Researcher: The target is 7,8-dihydroneopterin aldolase from an Oscillospiraceae bacterium, and the binder is a nanobody.

Target sequence: MEECETMTSDRIIIKGLEIFAHHGVLPEEKRDGQYFYLDIELSVDLSAASVSDELGDTINYDEVCRIAGEVMTASVYDLIEKAAGEVCTALLKAFPTVEQVDLTLRKPSAPVCRKVDYAAVRLVRGRI

Starting design: QVQLVESGGGSVQAGGSLRLSCAASGYDVIKMPMGWFRQAPGKEREGVAALFGLTDTTYYADSVKGRFTVSLDNAKNTVYLQMNSLKPEDTALYYCAAARGFGRLNIDPEEYDYWGQGTQVTVSA

This is the structural model for those sequences.
């Protein structure tokens, strides 16, 4: 418990990352695809980069977006929980200095019986 | 600029094994879709296997399933193709390739952006 309270408060934030992908249980979802949106917060110590102004002292936002997009499109999953989990795992693997990924995956065209703006899952994953 | 160098090719009798290596520089192989391809004389280049290291996803051509295994070593920035139970039909020039990104993991040569020069594998009857 005490260790969780010492995690850095610094965050890299990506909001509304749009990705076309085919996740879903329905055959038409897998065939036709739809847009998904990721909100990503990476817990990472930014103190060095905030002083040095060196790209090597931080995490490249463009690379985060590219990797998240690759993970979202490299496979087709039934559940957005699975897709979101894979993105979290991949980001932790790709960026060793990240302490935690807080990720929301939104599915605005979710096939539900009532009108919604979206269905979503939010995962918070740290290193094990 | 991503650069790829294959090694480990050679001659072996049918039923034998070889392990090919693809050493990369310029970017981390774990962060890219990586593929193995081959071209026999007079034939079109064909896909053999692919791997995306961040998700541990693999894809194999039907002709090599159960005999070939693709893997990576992130510390060495190297991708491997373990080829077991080799057949004369596996004789070809083998290439390593990487993609910037694409949809579902696949072995379509047109989806790959960076290529090595190849390593020769010869399997005698």
């Amino acid at each position: 418990m005490e260790e969780c309270e010492t995690m850095t408060s610094d965050r890299i934030i990506i909001k509304g990352l749009e990705i076309f992908a085919h996740h879903g249980v329905l055959p038409e979802e897998k065939r036709d695809g739809q847009y998904f949106y990721l909100d990503i917060e990476l817990s990472v110590d930014l103190s060095a980069a905030s002083v040095s102004d060196e790209l090597g002292d931080t995490i490249n936002y463009d690379e985060v977006c590219r990797i998240a997009g690759e993970v979202m499109t490299a496979s087709v999953y039934d559940l957005i929980e699975k897709a979101a989990g894979e993105v979290c795992t991949a980001l932790l693997k790709a960026f060793p200095t990240v302490e935690q990924v807080d990720l929301t995956l939104r599915k605005p065209s979710a096939p539900v019986c009532r009108k919604v703006d979206y269905a979503a899952v939010r995962l918070v994953r740290g290193r094990i | 600029q991503v650069q790829l160098v294959e090694s480990g090719g050679g001659s072996v009798q049918a039923g034998g094994s070889l392990r090919l290596s693809c050493a990369a520089s310029g970017y981390d192989v774990i962060k890219m879709p990586m593929g193995w391809f081959r071209q026999a004389p007079g034939k079109e280049r064909e896909g053999v296997a692919a791997l995306f290291g961040l998700t541990d996803t693999t894809y194999y051509a039907d002709s090599v399933k159960g005999r070939f295994t693709v893997s990576l070593d992130n510390a060495k920035n190297t991708v491997y193709l373990q080829m077991n139970s080799l057949k004369p039909e596996d004789t070809a020039l083998y290439y390593c390739a990487a993609a910037r990104g694409f949809g579902r993991l696949n072995i379509d040569p047109e989806e790959y952006d960076y290529w090595g020069q190849g390593t020769q594998v010869t399997v005698s009857a």

How does the nanobody sit?

Modeller: The structures here are computed, so every effect on binding is a prediction rather than a measurement. Numbering runs sequentially along each chain, without an antibody scheme.

The nanobody covers a mostly helical patch. In CDR1, Y27 hydrogen-bonds to the target's E63 and R66, and K31 forms a salt bridge with E63. In CDR2, F52, L54 and T55 cover a largely nonpolar surface that includes the target's I67, V71, A74, A90 and A94, while D56 pairs with its K93. CDR3 makes backbone hydrogen bonds along the target's R66, E70 and T73.

Researcher: Would G101R, in CDR3, make the binder better?

Modeller: Probably not; it looks worse. The glycine makes a backbone hydrogen bond with the target's E70. Arginine might seem a natural partner for that glutamate, but it only grazes E70 and R66, and the bond disappears. The starting sequence remains the working design.

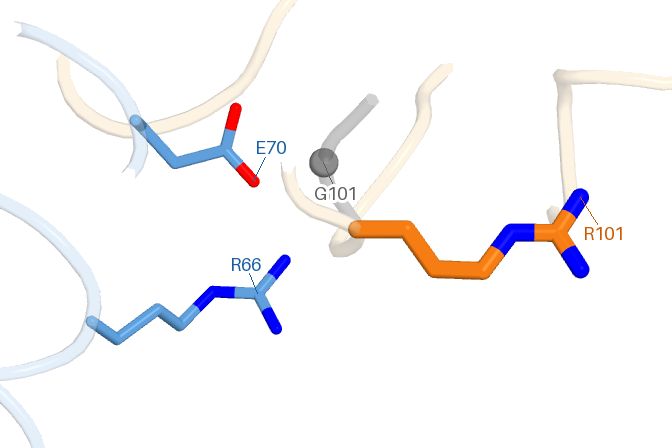
G101R near the target's R66 and E70, with the old side chain in gray, the new one in orange and target residues in blue. Throughout, dashed lines are the polar contacts of just the one model drawn; the text follows the consensus of the predictions, so the two can differ.

Researcher: Is L105F, further along CDR3, an upgrade?

Modeller: Yes, a predicted upgrade. Leucine hardly reaches the target's A74, whereas phenylalanine rests against it and gains a backbone-to-backbone hydrogen bond there. The binder's F102 also settles against the target's R66 and G69, and G103 bonds to T73. The larger ring may help seat the whole loop. L105F joins the working design.

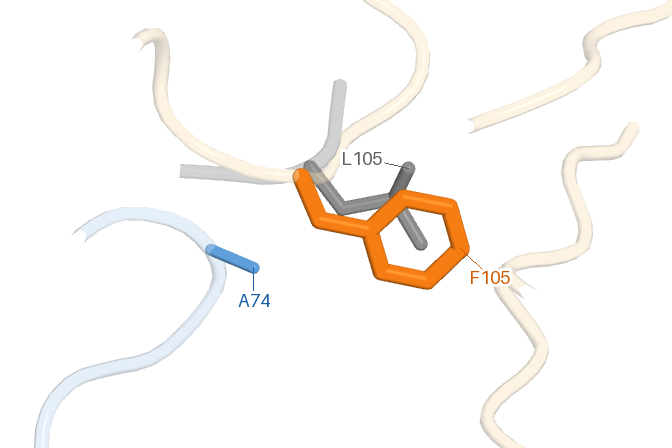
L105F beside the target's A74.

Researcher: Tell me whether R100E, G103D and R104M, all in CDR3, leave the binder binding better or worse than the working design.

Modeller: Neither; predicted binding looks about equal. Glutamate at 100 removes a positive charge from beside the target's R66, but gives up close contact with it. D103 keeps the backbone bond to T73, and methionine at 104 is as loosely engaged as the arginine. The binder's G101 regains its bond to E70, while F102 loses packing and F105 loses its bond to A74. Gains and losses may cancel, and the swaps aren't kept.

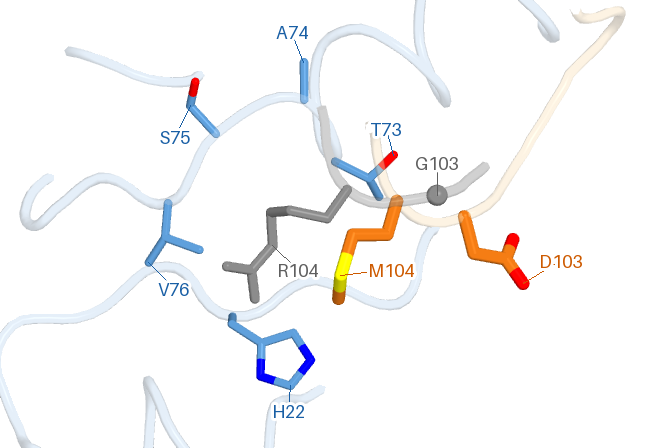
R104M and G103D with the target's H22, T73, A74, S75 and V76.

Researcher: Does the binder bind better with G101R, now that F105 is present?

Modeller: No, it's predicted to bind worse. This time the glycine has little contact with the target's E70 to lose, and arginine again only brushes R66 and E70. The losses are elsewhere: the binder's F52 and F105 loosen their hold on A74, and F102 leaves R66. Arginine may unsettle this version of the loop, so the working design keeps glycine.

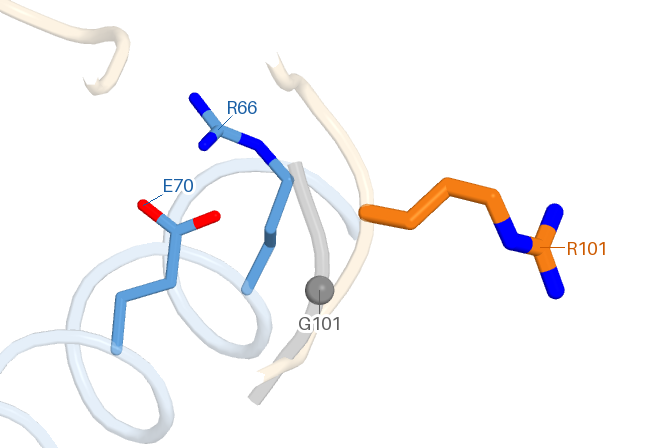
G101R with the target's R66 and E70.

Researcher: Is binding impaired by L54Q in CDR2 together with R100H and F102K in CDR3?

Modeller: Yes, severely impaired in the prediction, and the mutant has no reliable docked position. In the working design, L54 nestles among the target's I67, A90, K93 and A94, while R100 and F102 both lie against R66. Polar glutamine could suit that greasy pocket poorly, and lysine could repel R66, but I can't apportion the blame. None is kept.

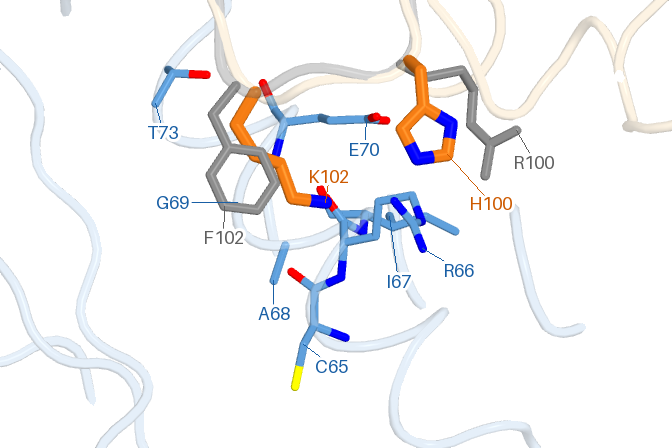
F102K and R100H, with the mutant laid onto the earlier design's pose, near the target's C65 through E70 and T73.

Researcher: Would Y27R, in CDR1, make the binder better?

Modeller: Probably not; it looks far worse. Tyrosine both lies against the target's E63 and hydrogen-bonds to it. Arginine does neither, and instead brings its positive charge close to R66. The binder's F105 also loses its bond to A74. A neutral ring with a hydroxyl seems better suited to this spot between opposite charges, and Y27 stays.

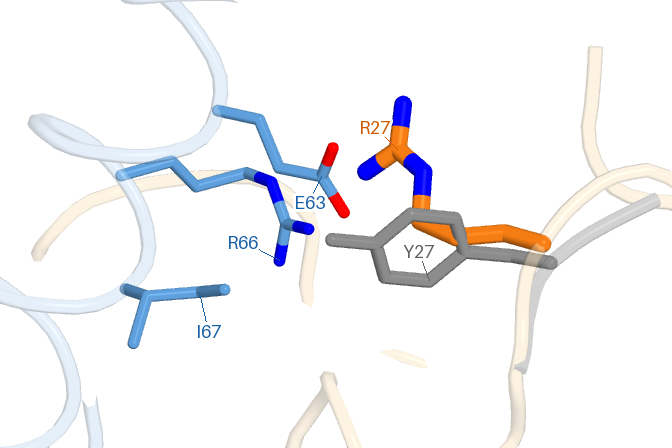
Y27R with the target's E63, R66 and I67.

Researcher: Is Y27N in CDR1, combined with F52N and T55I in CDR2, an upgrade?

Modeller: No, a large predicted downgrade, with no dependable pose to inspect. Beforehand, Y27 holds the target's E63, F52 spans E70, V71 and A74, and T55 touches V71. Replacing both rings with small polar side chains plausibly strips away too much packing, though this mutant can't separate the three effects. The working design stands.

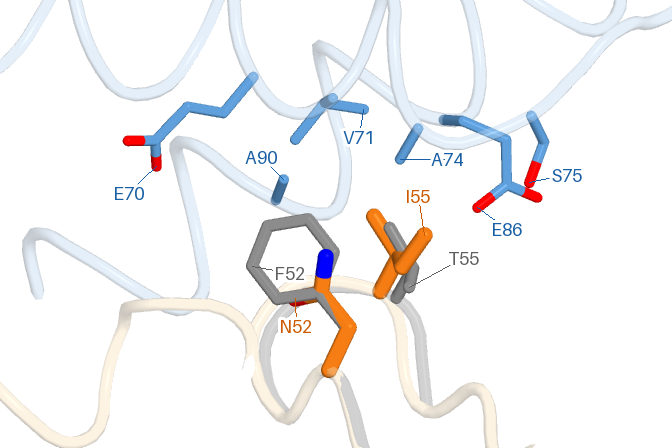
T55I and F52N, with the mutant laid onto the earlier design's pose, near the target's E70, V71, A74, S75, E86 and A90.

Researcher: Tell me whether F52R alone leaves the binder binding better or worse.

Modeller: Much worse, by prediction. The ring's broad contact with the target's E70, V71 and A74 shrinks to a glancing touch on A74, with no salt bridge to E70. The binder's G103 and F105 also lose their backbone bonds to the target. This surface appears to favor nonpolar cover over a charge, so F52 stays.

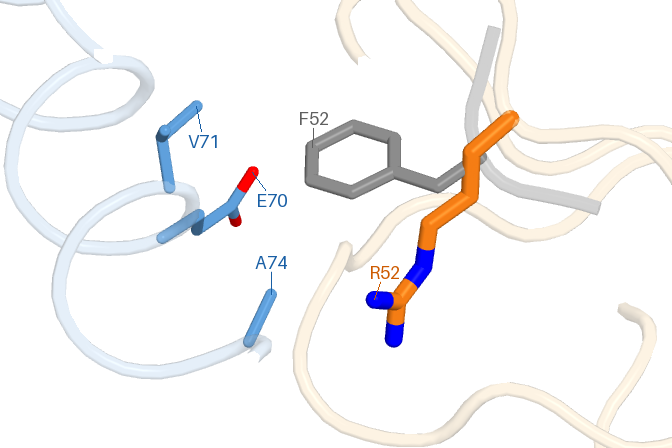
F52R with the target's E70, V71 and A74.

Researcher: Does the binder bind better with L54P and D56N in CDR2, plus F105H in CDR3?

Modeller: No, it's expected to bind far worse, and no convincing pose emerges. Proline replaces the pocket-filling leucine and restricts the backbone. Asparagine lacks the charge that pairs with the target's K93, and histidine puts a more polar ring where phenylalanine meets A74. Any of these could contribute, and all are dropped.

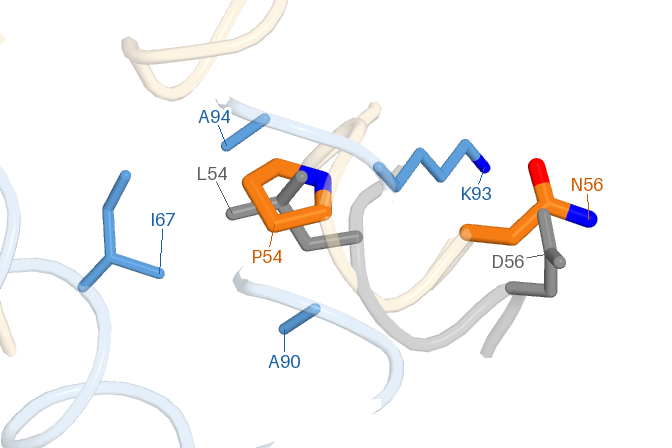
L54P and D56N with the target's I67, A90, K93 and A94.

Researcher: Is binding impaired by K31L, in CDR1?

Modeller: Yes, the prediction is that it's impaired. Lysine does two jobs: its charged tip pairs with the target's E63, and its carbon chain lies against I67 and A94. Leucine keeps the A94 contact and makes a backbone bond to R66, but loses E63 and I67. The binder's R100 picks up the E63 salt bridge, apparently without making up for that or for loosened contacts at G53, L54 and F105. K31 stays.

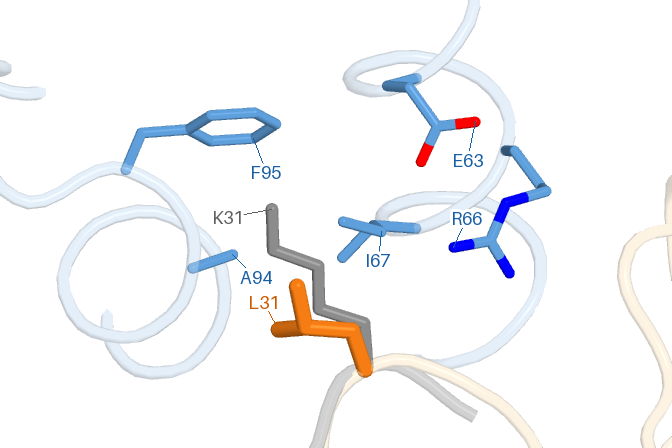
K31L with the target's E63, R66, I67, A94 and F95.

Researcher: Would T55I in CDR2, with R100W and G101R in CDR3, make the binder better?

Modeller: Probably, yes. Isoleucine keeps threonine's contact with the target's V71 and offers it a wholly nonpolar partner. Tryptophan lies against R66 as arginine did, but without the like charge. R101 still only skims E70. Elsewhere, the binder's K31 gains a backbone bond to R66, and P33 meets E70.

All three enter the working design. G101R is unfavorable alone in both earlier settings, so its companions may be offsetting it or changing its surroundings. No single swap can be credited.

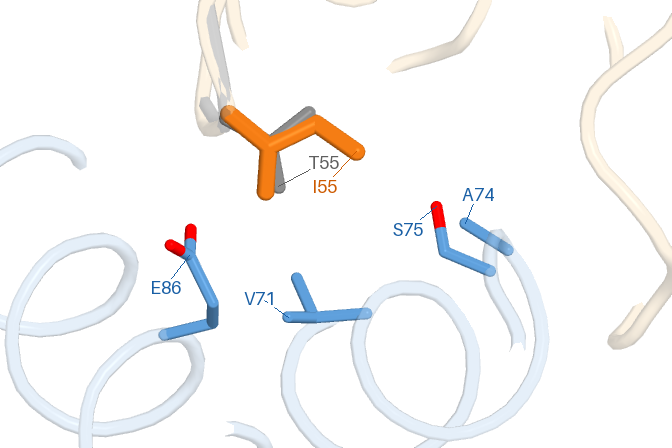
T55I with the target's V71, A74, S75 and E86.

Researcher: Is F102T, in CDR3, an upgrade?

Modeller: No, more of a sidegrade in the prediction. Phenylalanine lies against the target's R66 and G69, while the smaller threonine touches T73 instead. One contact seems to substitute for the others, suggesting that a ring isn't essential here. The working design is unchanged.

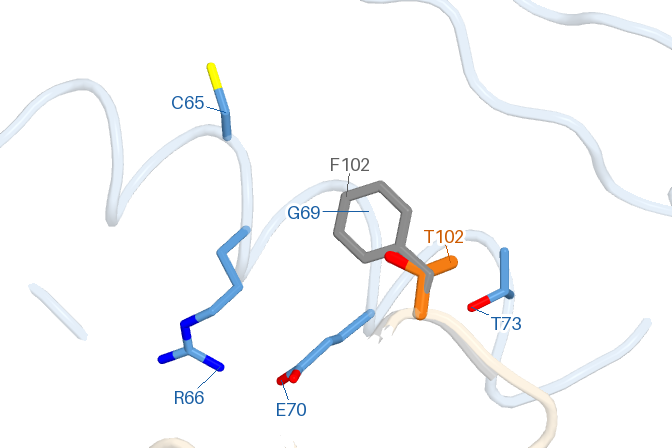
F102T with the target's C65, R66, G69, E70 and T73.

Researcher: Tell me whether F102M leaves the binder binding better or worse than the working design.

Modeller: Better, as modelled. The packing against the target's R66 and G69 gives way to a backbone hydrogen bond with E70. The binder's W100 gains a backbone bond to R66, and R104 bonds to T73's backbone and rests on V76. In exchange, P33 leaves E70, F52 leaves V71, and G103 loses its bond to T73. Flexible methionine may let the loop settle in a way that neither phenylalanine nor branched threonine allows. F102M is carried forward.

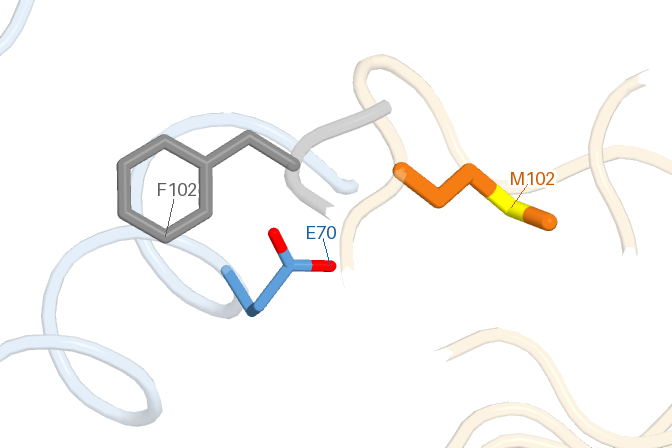
F102M near the target's E70, with the old binder laid onto the new pose.

Researcher: Does the binder bind better with K31L in CDR1, plus W100K and F105L in CDR3?

Modeller: No, computed binding is worse. L31 again gives up the target's E63 and I67. K100 keeps tryptophan's contacts with R66, though it restores a positive charge there. L105 retains the backbone bond to A74 but loses the ring's packing. The binder's I30 and G53 also let go of K93, and L54 leaves I67. This agrees with the single swaps at 31 and 105, without showing each one's share. None is kept.

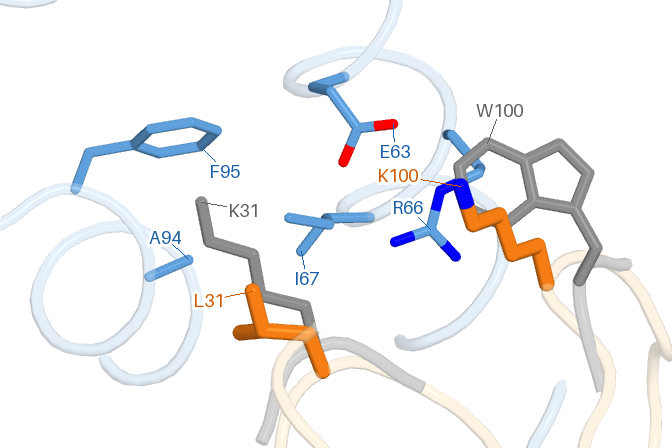
K31L and W100K with the target's E63, R66, I67, A94 and F95.

Researcher: Is binding impaired by G103P, in CDR3?

Modeller: Yes, predicted binding is badly impaired. Glycine only brushes the target's T73 and A74, and proline makes no lasting contact. Although the binder's R101 gains a salt bridge with E70, Y27 loses its packing on R66, and F52 pulls away from E70 and A74. Aspartate is tolerated at 103 in the earlier triple mutant, so proline's rigid backbone is a likelier cause than simply having a side chain. Glycine stays.

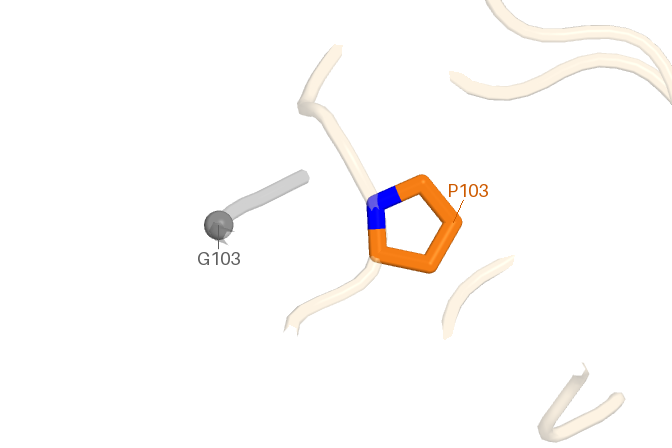
G103P, with the old binder laid onto the new pose and no target residue close enough to be drawn.

Researcher: Which design comes out best overall?

Modeller: The one carrying T55I, R100W, G101R, F102M and L105F. It is predicted to bind far better than the start, with a confidently modelled interface.

Final design: QVQLVESGGGSVQAGGSLRLSCAASGYDVIKMPMGWFRQAPGKEREGVAALFGLIDTTYYADSVKGRFTVSLDNAKNTVYLQMNSLKPEDTALYYCAAAWRMGRFNIDPEEYDYWGQGTQVTVSA

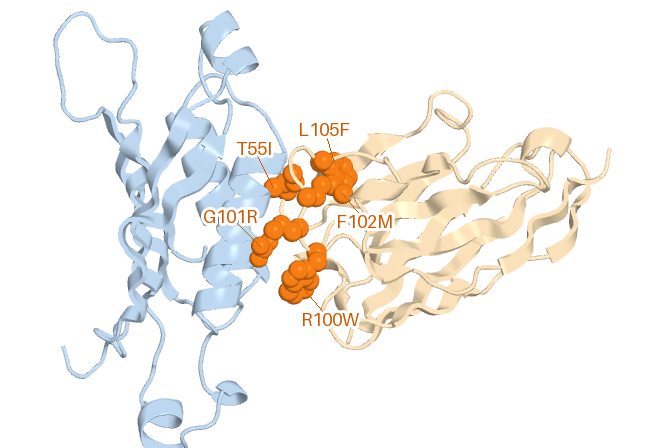
The whole final complex, with the target in pale blue, the binder in pale orange and side chains that differ from the start as orange spheres.

Researcher: What does this target want from a binder?

Modeller: The predictions favor tyrosine at binder position 27 and lysine at 31, engaging the target's E63 and R66. They favor nonpolar cover for the helices, with aromatic F52 and F105 at A74. The best design also sets L54 among I67, A90 and A94, I55 against V71, D56 opposite K93 and uncharged W100 against R66, although those positions are never varied alone.

CDR3 binds largely through its backbone in these models, and flexible methionine is favored at 102. The swaps to avoid are arginine at 27 or 52, leucine at 31 and proline at 103. Arginine at 101 appears acceptable only in combination, and an opposite charge nearby on the target is no guarantee of a useful salt bridge.